Side-chain swaps in a minibinder against a cyanobacterial PpiC domain-containing protein

The target is a PpiC domain-containing protein from unclassified Cyanobacteriota.

Target sequence: MIAIAAKPRKNSIRKIDSPVFAPRTVFQCQSASRSTSRSTESPDRVLYSVIQTRSLSLAQELYFQIQEGARSFEEIARAHSEGAEAQTGGIVGPVELSTLHPRLATRLLTSQPGEVIPFGRLDQWVLIVRLEQLLP

Starting binder sequence: NPPEPKKSYREAFKEVVKALKQGSEEDMEEFWDVLDYIRVEGMSKREGAVALEEFLERLRARLAA

Here is the predicted structure of the unmutated complex.
């Protein structure tokens, strides 16, 4: 009988240090938005866009509307997002990466600016996100 | 050669979303991991469709039990 060690699990699902909030309040983040990130080593903050809804079916439709170019991310966020970011066309931040849900932070860190990340679920929310900029 | 998918990426994606309405939170977590894998690995639409069809088969088997 051979005991074979299980492969390590992905660490993105272990413990939730803090929940990702759909930022109910995007106010105030930003008079410093002029910063341009050139860092390749260790960004501390992120500017991103989000559409959040409780409906998986709606999120799927909206995602493909964006991918097909039928409507912009901003238009859809204003019309359909259920968070306060609807008022900014989805824009959130800059916020500290350490304050985000680990899965969201990891996905933003592994994307490119302008890349729309297919949706996933965090708590009761279905999210579609787009990285705008990583910042020192 | 990778197997030819039966559905386009968009159609496979849509079928998964439909099935997930009956799925668990764990099924939703796996779906998100599959999507993340497709993105991070830089899969083509053809490869992504195959991955989604494989997930869909696993999901349907679980739902039928």
């Amino acid at each position: 009988m051979i005991a074979i060690a299980a492969k390590p699990r992905k660490n993105s699902i272990r413990k939730i240090d803090s929940p990702v909030f759909a930022p109910r309040t995007v106010f105030q983040c930003q008079s410093a938005s002029r910063s341009t990130s050139r860092s390749t080593e260790s960004p501390d903050r992120v500017l991103y866009s989000v559409i959040q809804t409780r409906s998986l079916s709606l999120a799927q439709e909206l995602y493909f509307q964006i991918q097909e170019g039928a409507r912009s991310f901003e238009e859809i966020a204003r019309a359909h997002s259920e968070g306060a970011e609807a008022q900014t066309g989805g824009i959130v931040g800059p916020v500290e990466l350490s304050t985000l849900h680990p899965r969201l932070a990891t996905r933003l860190l592994t994307s490119q600016p302008g890349e729309v990340i297919p949706f996933g679920r965090l708590d009761q929310w279905v999210l579609i996100v787009r990285l705008e900029q990583l910042l020192p | 050669n990778p197997p030819e998918p039966k559905k386009s990426y968009r159609e496979a994606f849509k079928e998964v979303v439909k099935a997930l309405k009956q799925g668990s939170e764990e099924d939703m977590e796996e779906f998100w991991d599959v999507l993340d894998y497709i993105r991070v690995e830089g899969m083509s639409k053809r490869e992504g469709a195959v991955a989604l069809e494989e997930f869909l088969e696993r999901l349907r088997a679980r739902l039928a039990a």

Every structure here is modelled, and every effect on binding is predicted from those models rather than measured.

1. Problem: Gain, loss or no change from F31Y in the starting binder? Solution: A large predicted loss. F31, in the binder's second helix, rests against target F119, whereas the mutant finds no reliable binding position. Tyrosine adds only a hydroxyl, which may be costly to bury without a hydrogen-bond partner. The starting sequence remains the working design, the one on which each mutant is built.

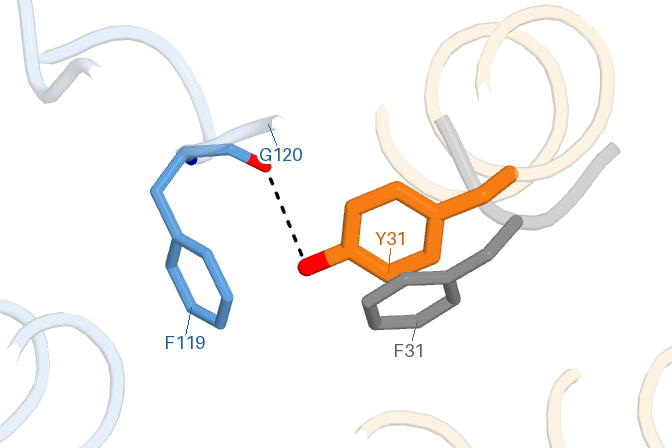
F31Y near target F119 and G120, with the old side chain in gray, the new one in orange and target residues in blue. In every panel, a dashed line is a polar contact in that particular model; only those that persist from model to model count as bonds in the text.

2. Problem: If we introduce R39A, should we expect the binder to improve? Solution: No, expect a steep decline. R39, in the binder's second helix, hydrogen-bonds to target T110, including its backbone, and lies against target E115. Alanine has neither the reach nor the side-chain donors for this, which probably explains why the mutant cannot be placed with confidence.

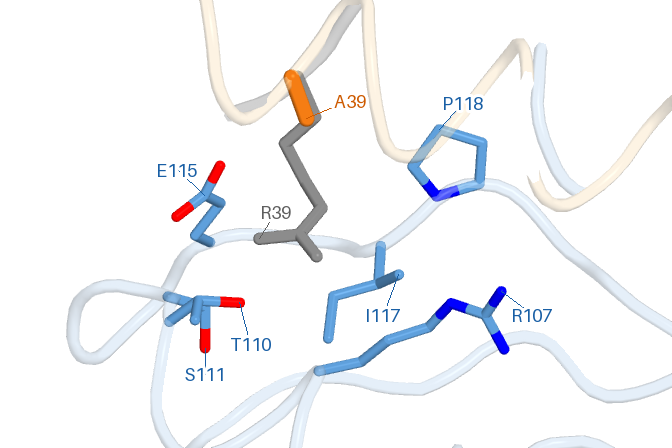
R39A with target T110, E115 and I117 nearby.

3. Problem: What's the binding verdict on R10A? Solution: Unfavorable, with much weaker binding predicted. R10, in the binder's first helix, leans on target F64 and forms a salt bridge with target E68. The mutant has no dependable pose, plausibly because a methyl group replaces neither the long chain nor its charge.

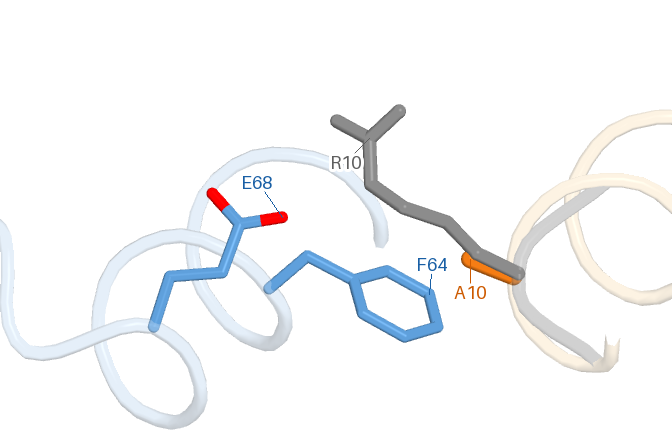
R10A beside target F64 and E68.

4. Problem: Which bin fits Y9L, R10S and F13I together: stronger binder, weaker binder or no change? Solution: A far weaker binder, by prediction. All three original residues touch target F64 from the first helix. Binder R10 also pairs with target E68, and binder F13 meets target Q60, Y63 and F119. No convincing complex emerges for the mutant. Losing two rings and a charge may strip this patch, but the swaps' separate shares are unknown.

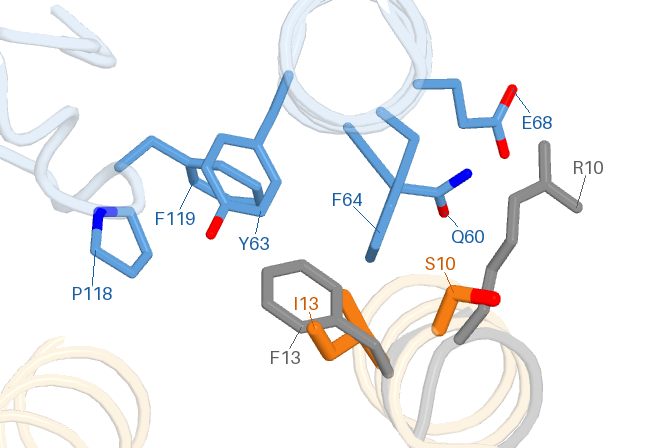
F13I and R10S near target Q60, Y63, F64, E68 and F119.

5. Problem: Does R39Q confer improved recognition of the target? Solution: No, predicted recognition worsens sharply, and the binder's placement becomes uncertain. Glutamine can donate hydrogen bonds, yet it fails as alanine does. The site at target T110 and E115 seems to need arginine's length, its charge or both.

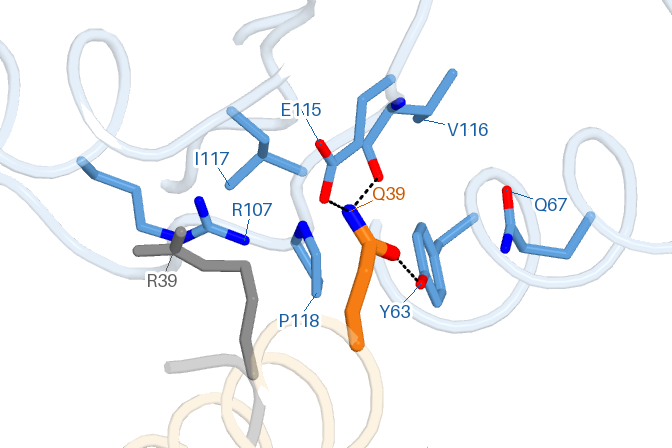
R39Q near target R107, E115, I117 and P118.

6. Problem: Does the R10E mutant bind the target less well than the working design? Solution: Yes, it is predicted to bind far less well, with no trustworthy pose. An acid replaces the salt-bridge partner of target E68 and may repel it. Since neutral alanine also fails, losing arginine could be damaging enough without any repulsion.

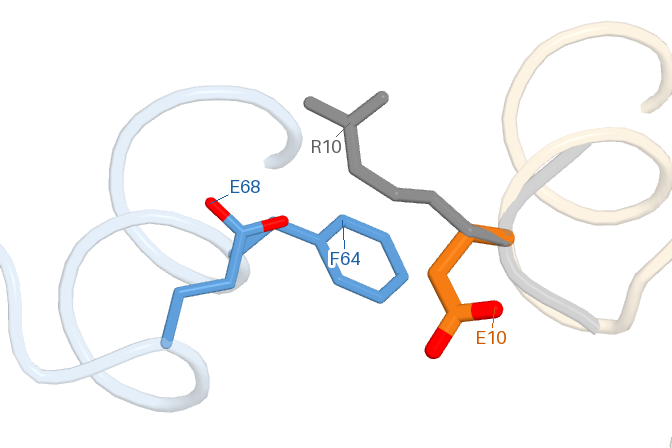
R10E alongside target F64 and E68.

7. Problem: Gain, loss or no change from combining M28Q, F31M and R39Q? Solution: A heavy loss in the prediction. In the second helix, binder M28 contacts target L56 and R121, binder F31 meets target F119, and binder R39 bonds to target T110. The mutant settles into no clear arrangement. R39Q is very harmful alone, so this says little about the other two swaps.

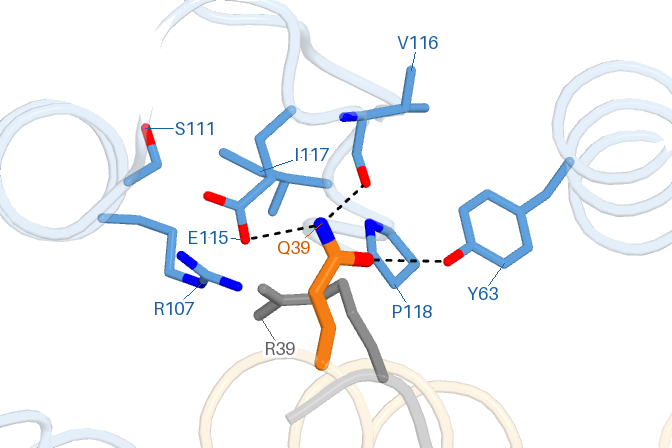
The R39Q swap of this mutant, near target R107, E115 and I117.

8. Problem: If we introduce F13W, should we expect the binder to improve? Solution: Yes, improvement is expected. This first-helix position keeps target Q60, Y63 and F64 and trades target F119 for P118. The binder also shifts: its W32 gains packing against target L56 and V126 and loses it against target R103 and R107, while its K21 loses a hydrogen bond to target S57. The larger ring may fill the site better, though the repositioning could contribute too. F13W enters the working design.

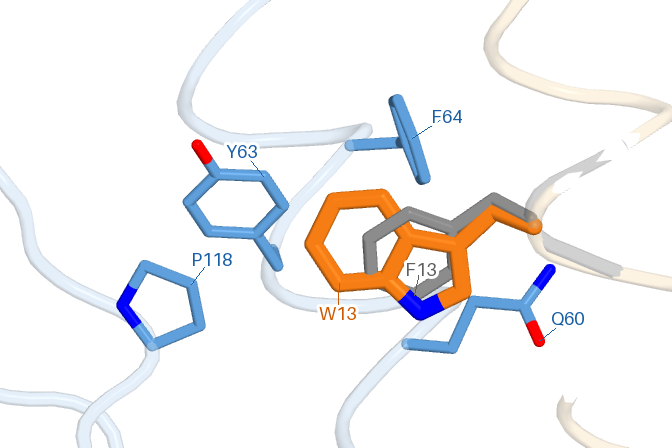
F13W among target Q60, Y63, F64 and P118.

9. Problem: What's the binding verdict on W32F? Solution: Favorable, with stronger binding predicted. From the second helix, phenylalanine keeps tryptophan's contacts with target L56, P118, F119 and G120, while giving up target V126 and a backbone hydrogen bond with target R107. These contacts do not explain the gain; perhaps the smaller ring fits more comfortably. W32F is carried forward.

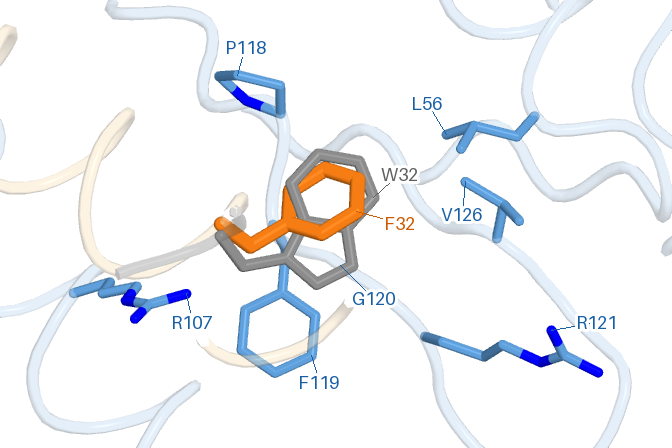
W32F near target L56, P118, F119, G120 and V126.

10. Problem: Where does V17W belong: stronger binder, weaker binder or no change? Solution: A much weaker binder is predicted. V17, in the binder's first helix, sits against target L56 and S57, and the mutant has no credible docked position. A bulky indole probably crowds a spot suited to a compact side chain. Valine stays.

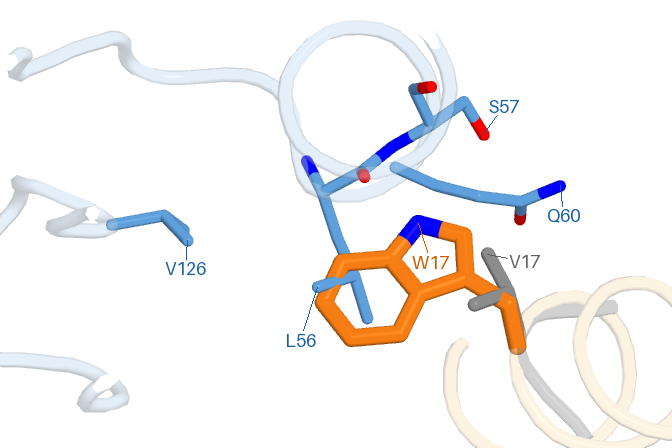
V17W beside target L56, S57 and Q60.

11. Problem: Does E25K confer improved recognition of the target? Solution: No; predicted recognition is about the same. E25, in the binder's second helix, forms a salt bridge with target R121 in the working design. Lysine finds no lasting partner and the binder shifts, which suggests that this bridge contributes little. The swap is not kept.

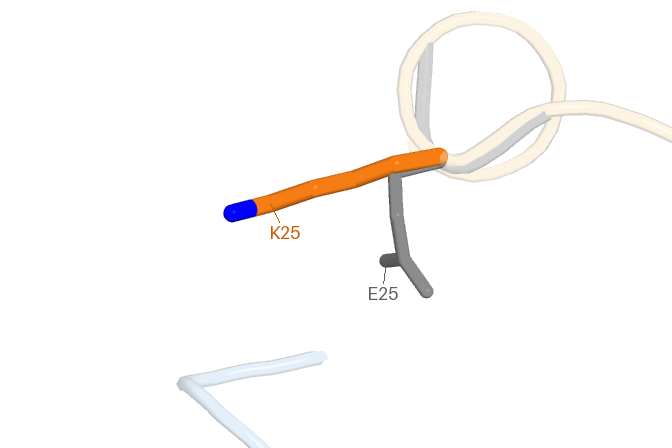
The E25K swap on the binder, with no target residue close enough to draw.

12. Problem: Does the mutant with P5A, K14E and D36E bind less well than the working design? Solution: No, it is predicted to bind better. Binder position 5, in a loop, makes no steady target contact either way. In the first helix, binder K14 only grazes target Q60 and E61, whereas E14 settles against that glutamine. In the second, binder E36 keeps aspartate's packing and salt bridge with target R107. Closer packing or a longer acid may help, but no swap is tested alone. All three join the working design.

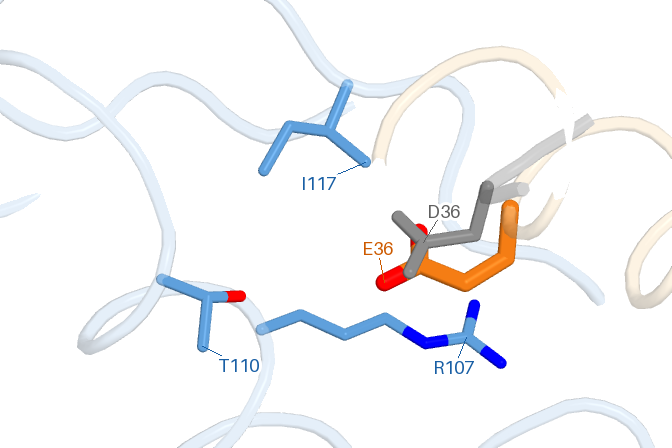
D36E near target R107, T110 and I117.

13. Problem: Gain, loss or no change from W13F? Solution: A large computed loss. Phenylalanine at binder position 13 still touches target Q60, Y63 and F64 but no longer reaches target P118. Together with the earlier gain from F13W, this suggests that tryptophan's wider span matters. The working design keeps W13.

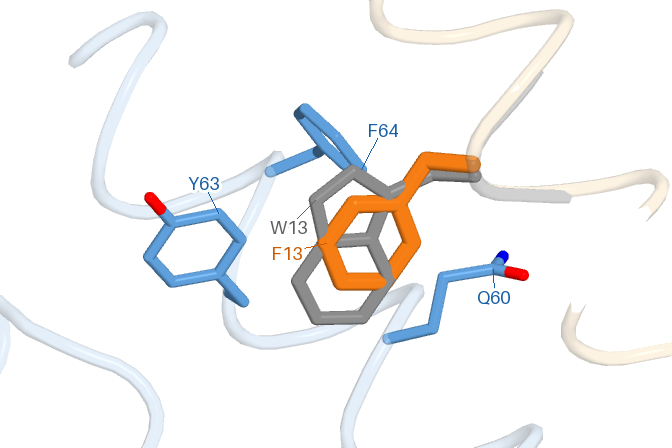
W13F against target Q60, Y63 and F64.

14. Problem: If we introduce R10Q, E25I and E36L, should we expect the binder to improve? Solution: No, expect a severe decline. Binder R10 now bridges to target E61 and E68 while touching target F64, binder E36 pairs with target R107, and binder E25 has no persistent contact. The mutant's pose is unresolved. Removing salt bridges from both helices is a likely cause, though the swaps cannot be judged separately.

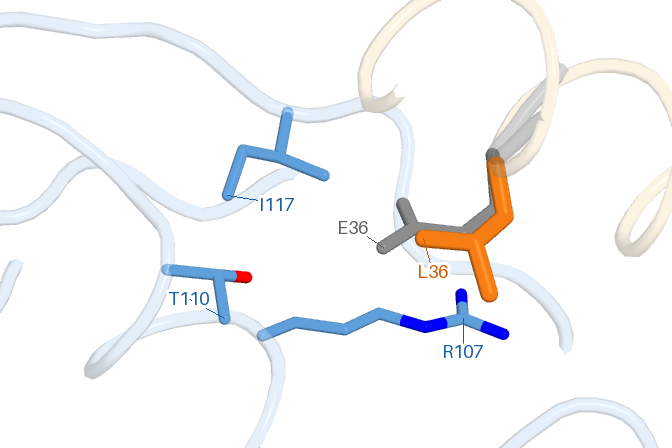
E36L near target R107, T110 and I117.

15. Problem: What's the binding verdict on F32Q? Solution: Unfavorable, with far weaker binding expected. Binder F32 covers target L56, P118, F119 and G120, and no reliable complex is found with glutamine. A flexible, polar amide is probably a poor match for this largely nonpolar patch.

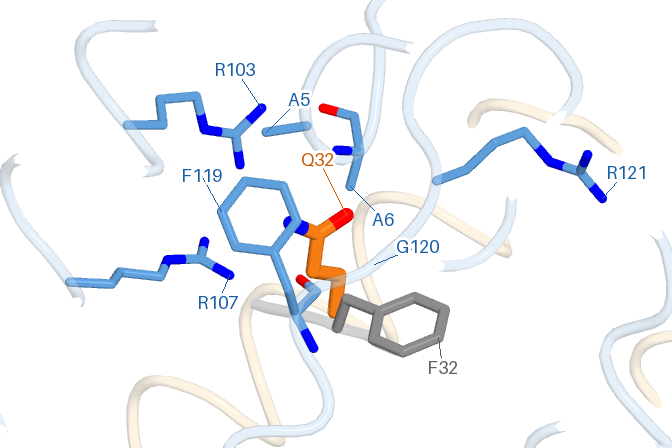
F32Q with target R103, R107, F119 and G120 nearby.

16. Problem: Which bin takes L35R, E36R and R39P together: stronger binder, weaker binder or no change? Solution: A far weaker binder, as modelled, with no well-defined pose. Binder L35 rests on target P118, binder E36 pairs with target R107, and binder R39 engages target T110, E115 and I117. The swaps put a charge on a nonpolar contact, reverse a paired charge and place proline in the second helix. Any of these could contribute.

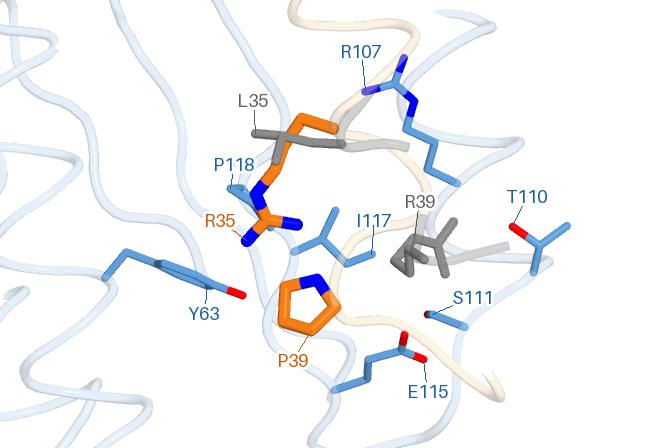
R39P and L35R near target T110, E115, I117 and P118.

17. Problem: Does F32L confer improved recognition of the target? Solution: No, predicted recognition worsens greatly, and the binder has no assured placement. Leucine is nonpolar yet fails like glutamine, so hydrophobicity alone seems insufficient. The patch at target L56, P118, F119 and G120 appears to prefer a flat ring, with phenylalanine ahead of tryptophan.

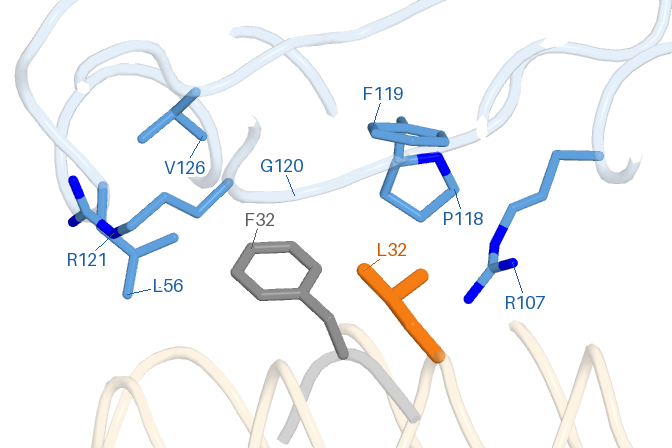
F32L near target L56, P118, F119 and G120.

The best design overall is mutant 12, which carries P5A, F13W, K14E, W32F and D36E. It has a confidently modelled interface and is predicted to bind far better than the starting binder.

Final sequence: NPPEAKKSYREAWEEVVKALKQGSEEDMEEFFDVLEYIRVEGMSKREGAVALEEFLERLRARLAA

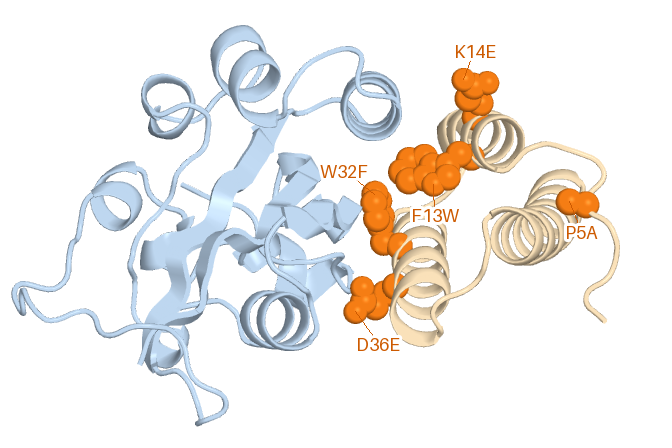
The final complex, with the target in pale blue, the binder in pale orange and side chains that differ from the start as orange spheres.

The predictions favor two helices that present well-sized aromatic rings flanked by matching charges. Binder position 13 does best with tryptophan, spanning target Q60, Y63, F64 and P118. Binder position 32 does best with phenylalanine, on target L56 and P118 to G120. Arginine is favored at binder position 10, facing target E61, F64 and E68, and at binder position 39, facing target T110 and E115.

The best model also pairs binder E36 with target R107, and binder E29 and D33 with target R103, while binder Y9, E14, L20, M28 and L35 add packing; none of these is tested alone. Binder position 25 tolerates either charge. The predictions argue against replacing either key arginine, putting a residue as bulky as tryptophan in place of binder V17, adding a hydroxyl to binder F31, shrinking the ring at binder position 13 or removing the ring at 32.